The target is a stretch of an RHS repeat protein from Escherichia coli. Its binding site lies mostly on beta strands, offering an exposed backbone edge for hydrogen bonding and a face of mixed hydrophobic and polar side chains.

Target sequence: SYDSLDRLEQQGGFDGRTQRYHYDLTGKLTQSEDEGLITLWHYDASDRITRRTVNGEPSEQWQYEDHGWLTEISHLSEGHRVAVHYGY

The starting design is a 71-residue minibinder: NNAEIVRIMREFAKAVFGDDEEMLKEFFDPIFRAKTVLLEPDGNIMDVNMDEDMYRLMKQLREELIEEIRQ

Here is the predicted structure of the unmutated complex.
């Protein structure tokens, strides 16, 4: 089918399991699908990852300071939040 | 306690980045530039001052996790 805005890449195994990957026009991965598990990757205007969701639920967040250095990664799993903060 | 810090970092890195070598590098690379790292396991705060022993342990952890992916 016609998809001039996004690229779909599908990888399938011999056992019929399929994995599908969606990319934006700049080549960044934006969505993956694996047997019903849907992961979304979100980016800011500077093309840095900022958030990942799994089946619509928040999973990771990335925060950056004004000069572009990563300052925090957080992860949410089963209602528990863990985070790492980087101090330069 | 350094051993507890390493265990928490291992669990966090594996849970978030699993078998993704590139993402593991993005997690670890800022550690080697950082003077402090704050760990927040489920809202509790652990302040980690990065000294030579902790940098060495983090380098060892990164190598171990990457080797696990490549095997």
């Amino acid at each position: 089918s016609y998809d001039s805005l996004d690229r779909l890449e599908q990888q399938g195994g011999f056992d019929g399991r399929t994995q599908r990957y969606h990319y934006d026009l700049t080549g960044k991965l934006t969505q993956s699908e694996d047997e019903g598990l849907i992961t979304l990757w979100h980016y800011d205007a500077s093309d840095r990852i900022t958030r990942r969701t799994v089946n619509g639920e928040p999973s990771e967040q990335w925060q950056y300071e004004d000069h572009g250095w990563l300052t925090e990664i957080s992860h949410l799993s089963e209602g528990h939040r863990v985070a790492v903060h980087y101090g330069y | 306690n350094n051993a507890e810090i390493v265990r928490i970092m291992r669990e966090f890195a594996k849970a978030v980045f699993g078998d993704d070598e590139e993402m593991l590098k993005e997690f670890f690379d800022p550690i080697f530039r950082a003077k402090t790292v704050l760990l927040e396991p489920d809202g509790n705060i652990m302040d980690v001052n990065m000294d030579e022993d902790m940098y060495r342990l983090m380098k060892q952890l990164r190598e171990e996790l990457i080797e696990e992916i490549r095997q």

The binder pairs a strand with the target's edge, from Ala83 to Gly87, and rests two helices against the face. All structures and binding effects here come from computation rather than measurement. Each round mutates the current lead, meaning the best design so far.

## Round 1: K35L

The binder's Lys35 makes a backbone hydrogen bond with the target's Gly87 and lies against Tyr88. With K35L, predicted binding suffers badly.

No reliable bound structure emerges, and the mutation is dropped. Leucine could make the same backbone bond, so lysine's charge or long, flexible side chain probably matters.

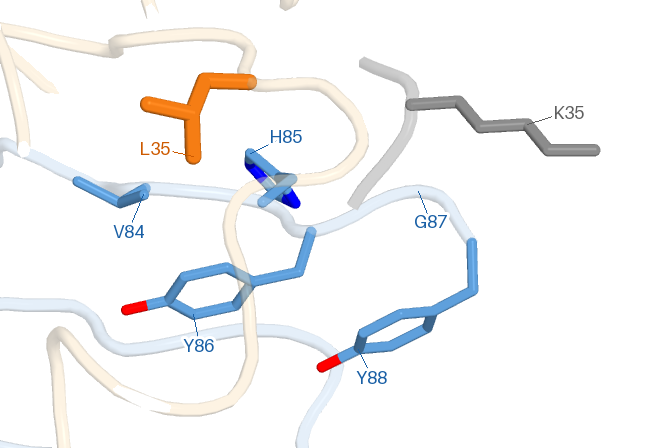
K35L overlaid on the earlier pose near target Gly87 and Tyr88, with the old side chain gray, the new one orange and target residues blue. Throughout, dashed lines are the polar contacts of just the one model drawn; the text goes by what most predictions agree on, which may be fewer bonds.

## Round 2: F12R/A34G/K35Y

The binder's Phe12 covers target Val82, Ala83 and Val84, while Ala34 and Lys35 meet target Tyr88. This variant is predicted to be a far weaker binder than the current lead.

It cannot be placed with confidence and is set aside. A charge on a hydrophobic patch, a looser loop and the loss of Lys35 could each contribute.

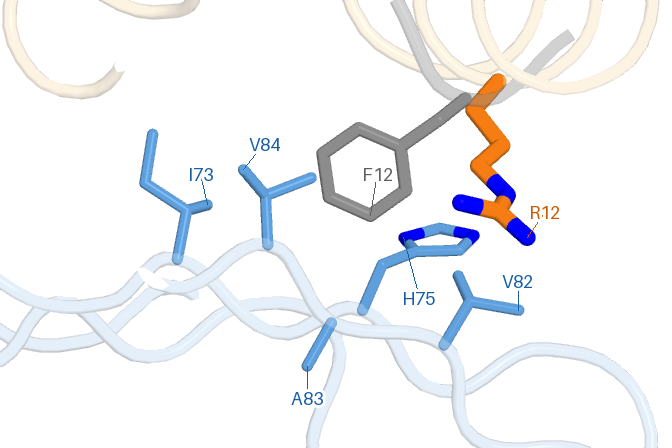
F12R overlaid on the earlier pose, beside target Val82, Ala83 and Val84.

## Round 3: F12N/A34S/L39Q

Phe12 and Ala34 change again, along with the binder's Leu39, which touches target Val84. The variant's computed affinity appears much lower than the current lead's.

Its binding mode is uncertain, and the starting design stays. All three replacements are polar, which plausibly weakens hydrophobic packing.

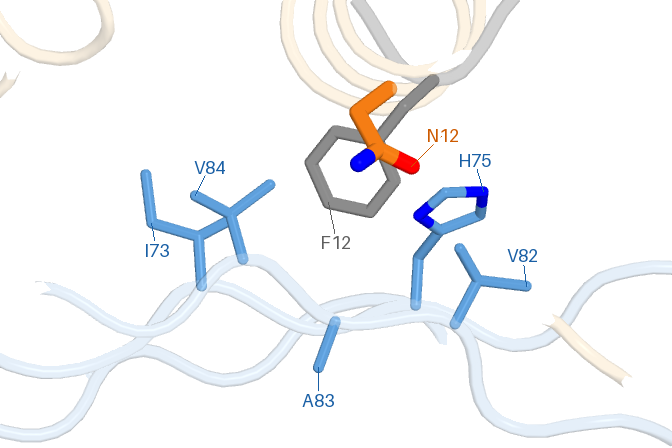
F12N with target Ile73, His75, Val82 and Val84.

## Round 4: D42G

Asp42, in the loop after the binder's strand, touches and hydrogen bonds to target His80, and pairs its backbone with Arg81. With D42G, affinity is expected to increase.

Glycine gives up His80 but keeps the backbone bond. Elsewhere, Phe12 reaches target Ser74 and Val16's backbone bonds to target Arg52, while the binder's Arg33 and Leu39 lose packing. A more flexible loop may let the first helix settle differently. D42G is carried forward.

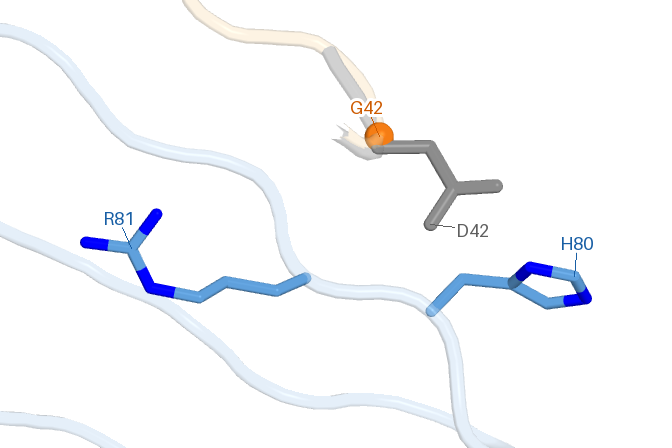
D42G beside target His80 and Arg81.

## Round 5: F17K/T36G

The binder's Phe17 rests on target Trp62 and Ile73, and Thr36 bonds to the backbone of target Gly87 through both backbone and side chain. Consider the pair F17K/T36G, which greatly worsens modelled binding.

No convincing complex results, and neither mutation is kept. Lysine may be costly beside hydrophobic residues, and glycine tends to destabilize strands.

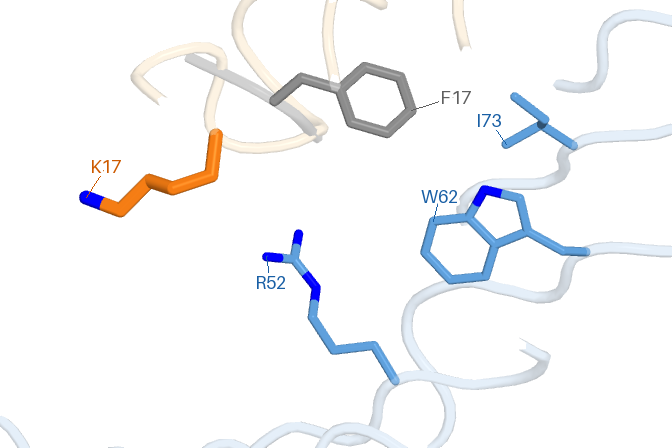
F17K overlaid on the earlier pose near target Arg52, Trp62 and Ile73.

## Round 6: M23T/K35I

Met23, on the binder's second helix, contacts target Ile49 and Trp62, while Lys35 sits against target Tyr88. In the prediction, this set underperforms the current lead by a wide margin.

The variant has no dependable placement and is discarded. Losing Lys35 may be enough, as in round 1, though threonine also lacks methionine's reach.

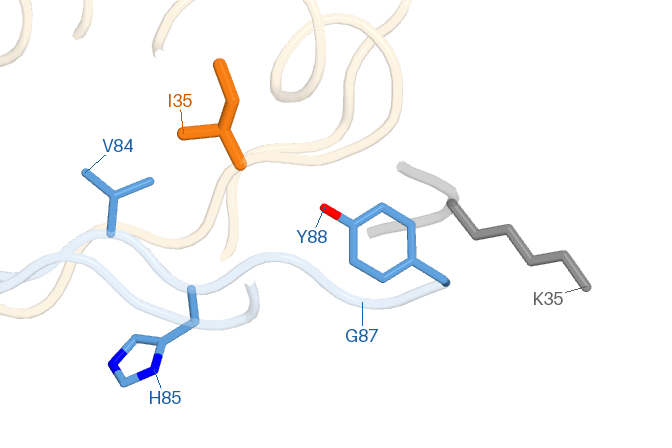
K35I overlaid on the earlier pose near target Gly87 and Tyr88.

## Round 7: F12L/A15M

The binder's Phe12 now spans target Ile73, Ser74, His75, Val82 and Val84, and Ala15 also touches His75. With F12L/A15M, computed binding suffers.

Leu12 holds only His75. Met15 keeps its His75 contact and gains a backbone bond to target Arg52, but the binder's Val16 and Gly42 lose their backbone bonds. Reduced coverage at position 12 is a likely cause, and the current lead stands.

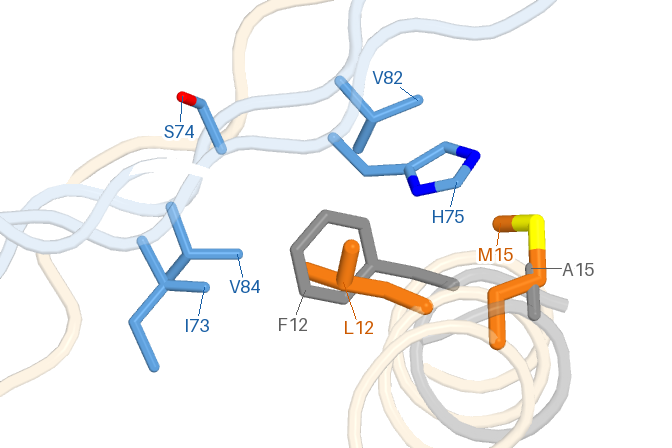
F12L/A15M with target Ile73, His75, Val82 and Val84.

## Round 8: K35Q/L39M

The binder's Lys35 engages target Gly87 and Tyr88, whereas Leu39 only grazes target Val82 through Val84. The variant is modelled as a weaker binder than the current lead.

Gln35 keeps lysine's contacts and adds a bond to Tyr88's backbone, and Met39 reaches Val84. However, Phe12 loses target Ile73, Ser74 and His75. That loss, or the missing charge, may outweigh the gains, and the pair is dropped.

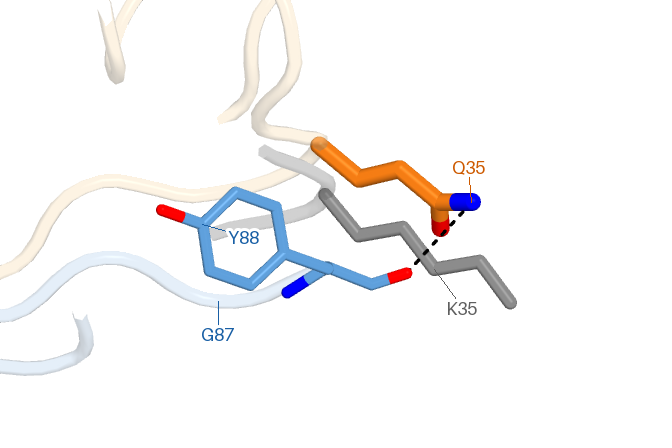
K35Q beside target Gly87 and Tyr88.

## Round 9: F12I/V16D/T36S

On the binder, Phe12 covers the target's face, Val16 leans on target Glu60 and His75, and Thr36 bonds to target Gly87. The variant's predicted affinity seems about the same as the current lead's.

Ile12 retains target His75, Val82 and Val84, and Ser36 keeps the backbone pairing. Asp16 hydrogen bonds to His75 but sits near the like-charged Glu60. Gains and losses may cancel, and nothing is carried forward.

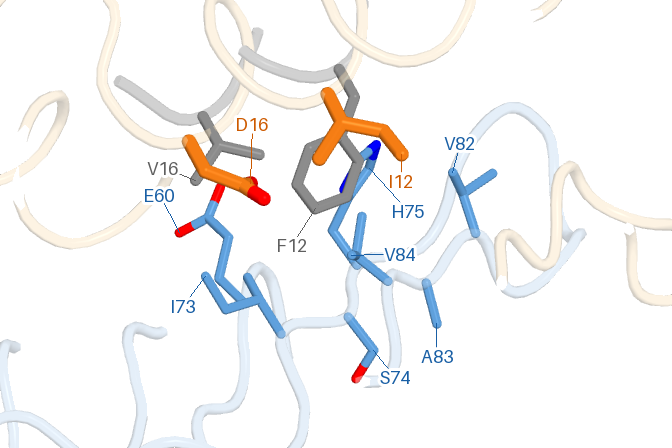
F12I/V16D with target Glu60, His75, Val82 and Val84.

## Round 10: A15V/F17L/F27M

The binder's Ala15 touches target His75, Phe17 meets target Trp62 and Ile73, and Phe27 lies on target Val84. With these mutations, computed affinity will probably stay put.

Val15 keeps His75, Leu17 makes no lasting contact, and Met27 shifts to Ile73 while preserving a backbone bond to target Tyr86. Neither aromatic ring looks essential, but the current lead is retained.

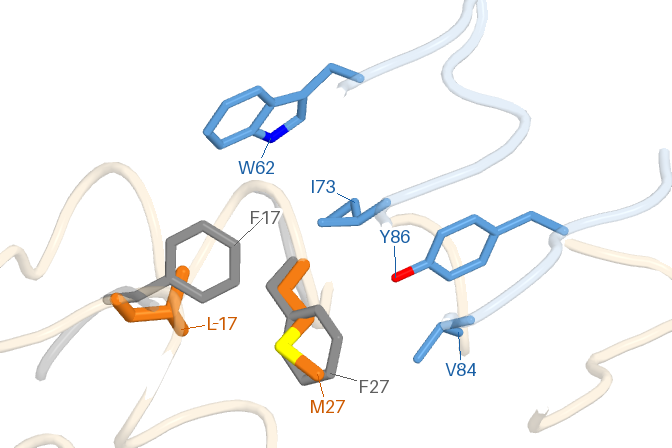
F17L/F27M with target Trp62, Ile73, Val84 and Tyr86.

## Round 11: K35Y/L39R/G42L

The binder's Lys35 and Gly42 pair with the target backbone at Gly87 and Arg81, with Leu39 skimming the surface between them. Taken together, these mutations sharply worsen predicted binding.

There is no trustworthy complex to inspect, and the set is rejected. Losing Lys35 is again a suspect, as is placing arginine near the target's valines.

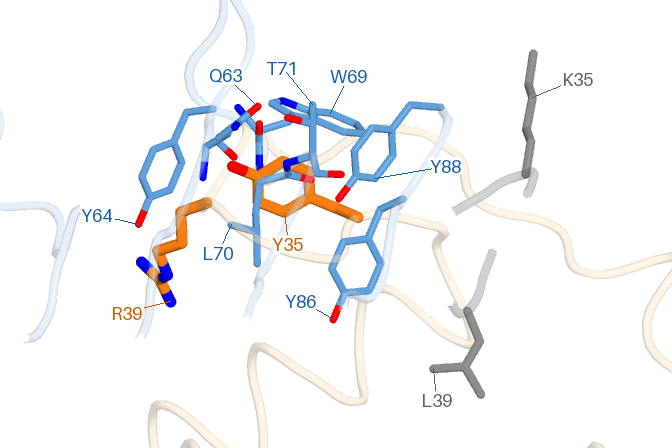
K35Y/L39R overlaid on the earlier pose, with target Trp69, Leu70, Tyr86 and Tyr88.

## Round 12: L38R/P41V/G42D

The binder's Leu38 pairs with and rests on target His85, Pro41 brushes target Arg81 and Val82, and Gly42 bonds to Arg81. This set is predicted to outperform the current lead by a large margin.

Arg38 keeps the backbone pairing, and Val41 makes little contact. The restored Asp42 regains target His80 and adds a side-chain bond to Arg81's backbone. Since glycine beat aspartate in round 4, context seems to matter: replacing proline with strand-friendly valine may position Asp42 better, although no mutation is tested alone here. All three are carried forward.

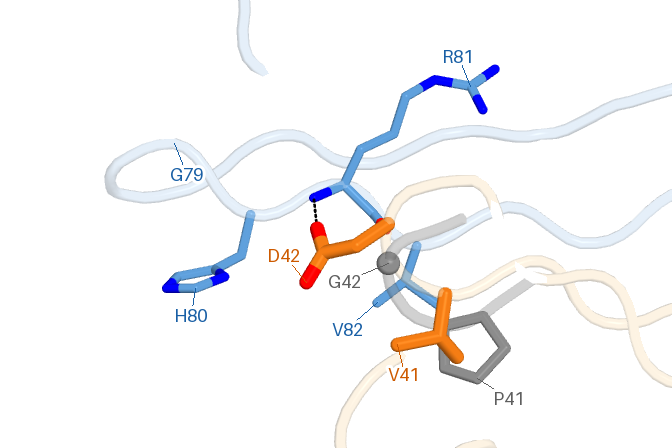
P41V/G42D beside target His80, Arg81 and Val82.

## Round 13: E26V/R38Y/V41K

The binder's Glu26 and Val41 lightly touch target Leu70 and Arg81 respectively, and Arg38 pairs with target His85. With these changes, modelled binding suffers.

Tyr38 adds packing against His85, Val26 and Lys41 stay peripheral, and Thr36 loses its side-chain bond to target Gly87. These small shifts do not clearly explain the result. The current lead stays.

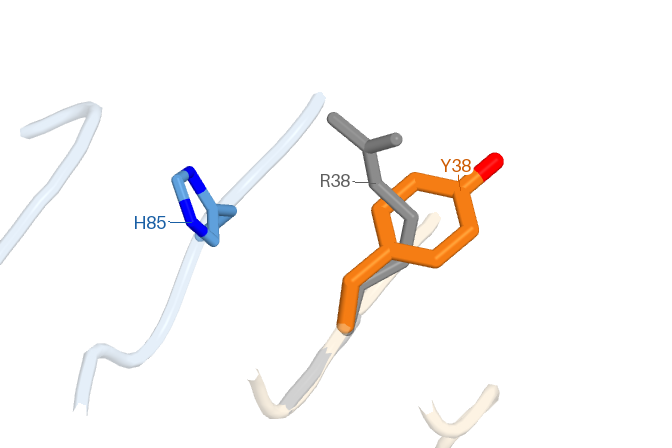
R38Y beside target His85.

## Round 14: F17A/I31M

The binder's Phe17 contacts target Ile73, and Ile31 sits against target Tyr86. The variant is predicted to be a stronger binder than the current lead.

Ala17 has no steady contact, while Met31 keeps Tyr86. The backbones of the binder's Ala15 and Val16 both bond to target Arg52, though Val16 leaves target Glu60 and His75. Removing the bulky ring may let the helix shift, but methionine could also contribute. Both mutations are kept.

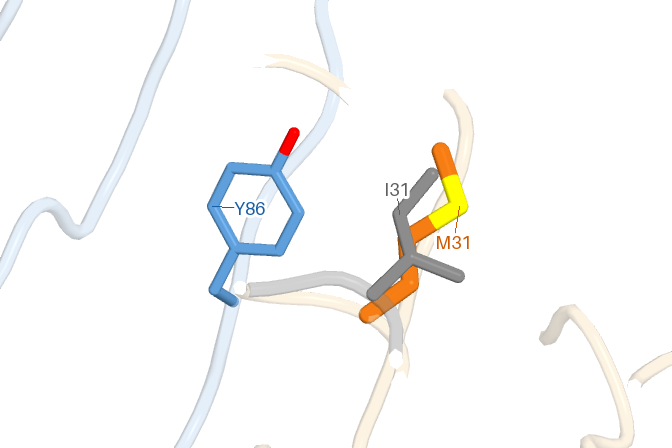
I31M beside target Tyr86.

## Round 15: V16E/R33Y/D42Y

The binder's Val16 now nestles against target Trp62 and Ile73, Arg33 grazes target Tyr88, and Asp42 bonds to target His80 and Arg81. The variant's computed affinity appears far lower than the current lead's.

Glu16 bonds to target His75 but approaches the negative Glu60. Tyr33 lies on Tyr88, and Tyr42 trades aspartate's hydrogen bonds for bonds to target Ser77. Lost hydrophobic packing and loop bonds may matter as much as repulsion, since Asp16 was tolerated in round 9. The set is dropped.

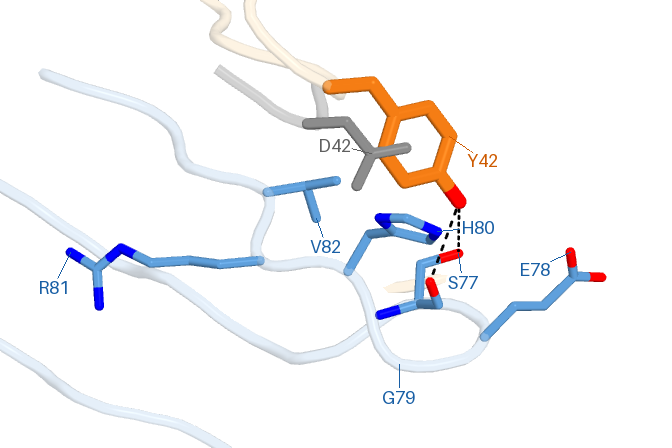
D42Y with target Ser77, His80 and Arg81.

## Round 16: V16A/P30N/E40R

Val16 changes alongside the binder's Pro30, which touches target Tyr86, and Glu40, which forms a salt bridge with target Arg81 and a hydrogen bond to His85. With this combination, affinity is expected to fall steeply.

Ala16 scarcely reaches target Trp62 and Ile73, while Asn30 contacts target Leu70 and Tyr86. Arg40 finds a salt bridge with target Glu72 but forfeits glutamate's polar side-chain links. That trade and the smaller residue 16 are the likely costs, and the current lead stands.

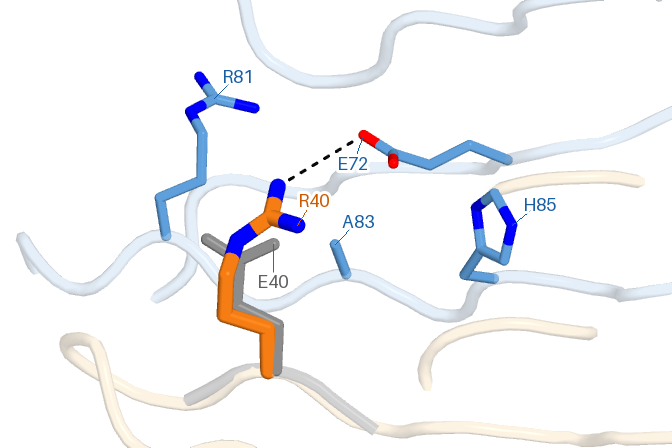
E40R with target Glu72, Arg81, Ala83 and His85.

## Round 17: F12R/K35Y/D42Y

The binder's Phe12 bridges target Ile73 to His75 and Val82 to Val84, while Lys35 and Asp42 hold opposite ends of the strand pairing. Replacing all three tends to worsen predicted binding.

Arg12 forms a salt bridge with target Glu60 and bonds to His75, but covers less of the face. Tyr35 keeps lysine's contacts, and Tyr42 bonds to target Ser77 instead of His80. The new polar links apparently fail to repay what is lost, so none is kept.

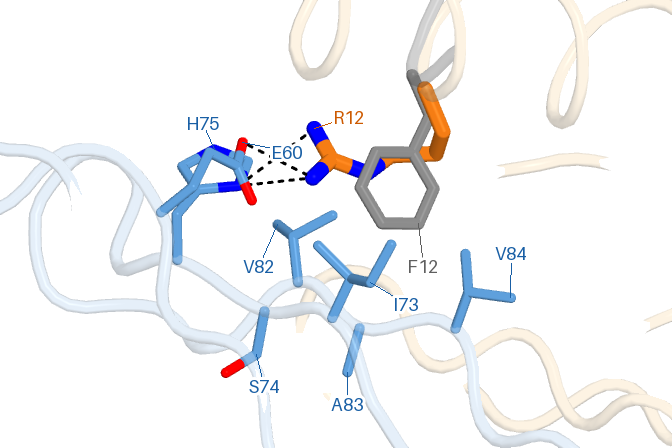
F12R with target Glu60, His75, Val82 and Val84.

## Round 18: F27M/L39V

The binder's Phe27 touches target Ile73 and bonds through its backbone to Tyr86, while Leu39 makes only glancing contact. In predicted binding, this pair roughly matches the current lead.

Met27 reproduces both contacts and Val39 stays marginal, although the bonds to target Arg52 disappear. As in round 10, methionine seems an adequate substitute at position 27. The current lead is unchanged.

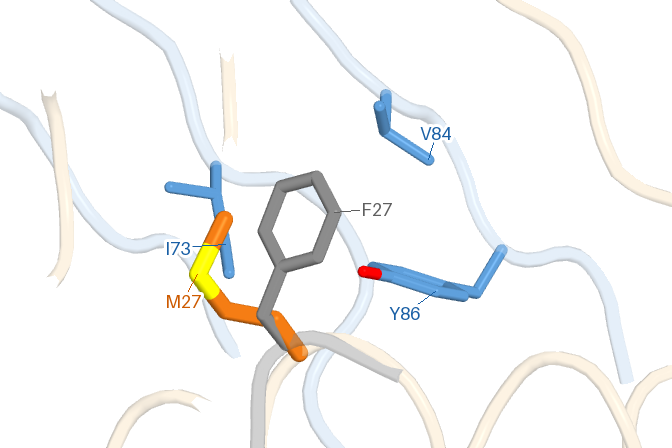
F27M with target Ile73, Val84 and Tyr86.

## What this target wants

The best design comes from round 14 and is predicted to bind far better than the start. It carries F17A/I31M/L38R/P41V, with position 42 back at aspartate.

Final sequence: NNAEIVRIMREFAKAVAGDDEEMLKEFFDPMFRAKTVRLEVDGNIMDVNMDEDMYRLMKQLREELIEEIRQ

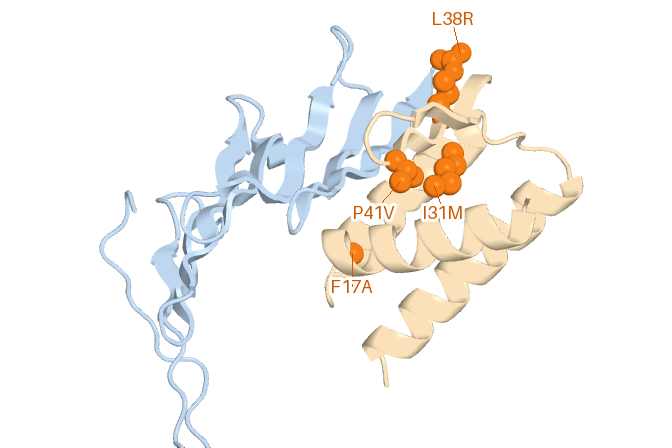
The final complex, with the target pale blue, the binder pale orange and side chains that differ from the start as orange spheres.

The predictions favor a binder that pairs its backbone with the target's edge from Arg81 to Gly87, using positions 35, 36, 38, 40 and 42. Lys35 belongs beside target Tyr88, as every variant without it fares worse. The favored strand also has Glu40 facing target Arg81 and His85, and combines Arg38 and Val41 with Asp42 next to target His80.

Across the face, they favor a large hydrophobic residue at binder position 12, with phenylalanine covering the most. Val16 and Met23 lie against target Trp62, phenylalanine or methionine serves at 27, and a small residue at 17 works alongside Met31 on target Tyr86.

The changes to avoid are replacing Lys35, putting polar residues at 12 or 39, and introducing lysine at 17, glycine at 36, arginine at 40 or bulky residues at 42. Apart from Lys35, these warnings come only from combined mutations, so each is less certain on its own.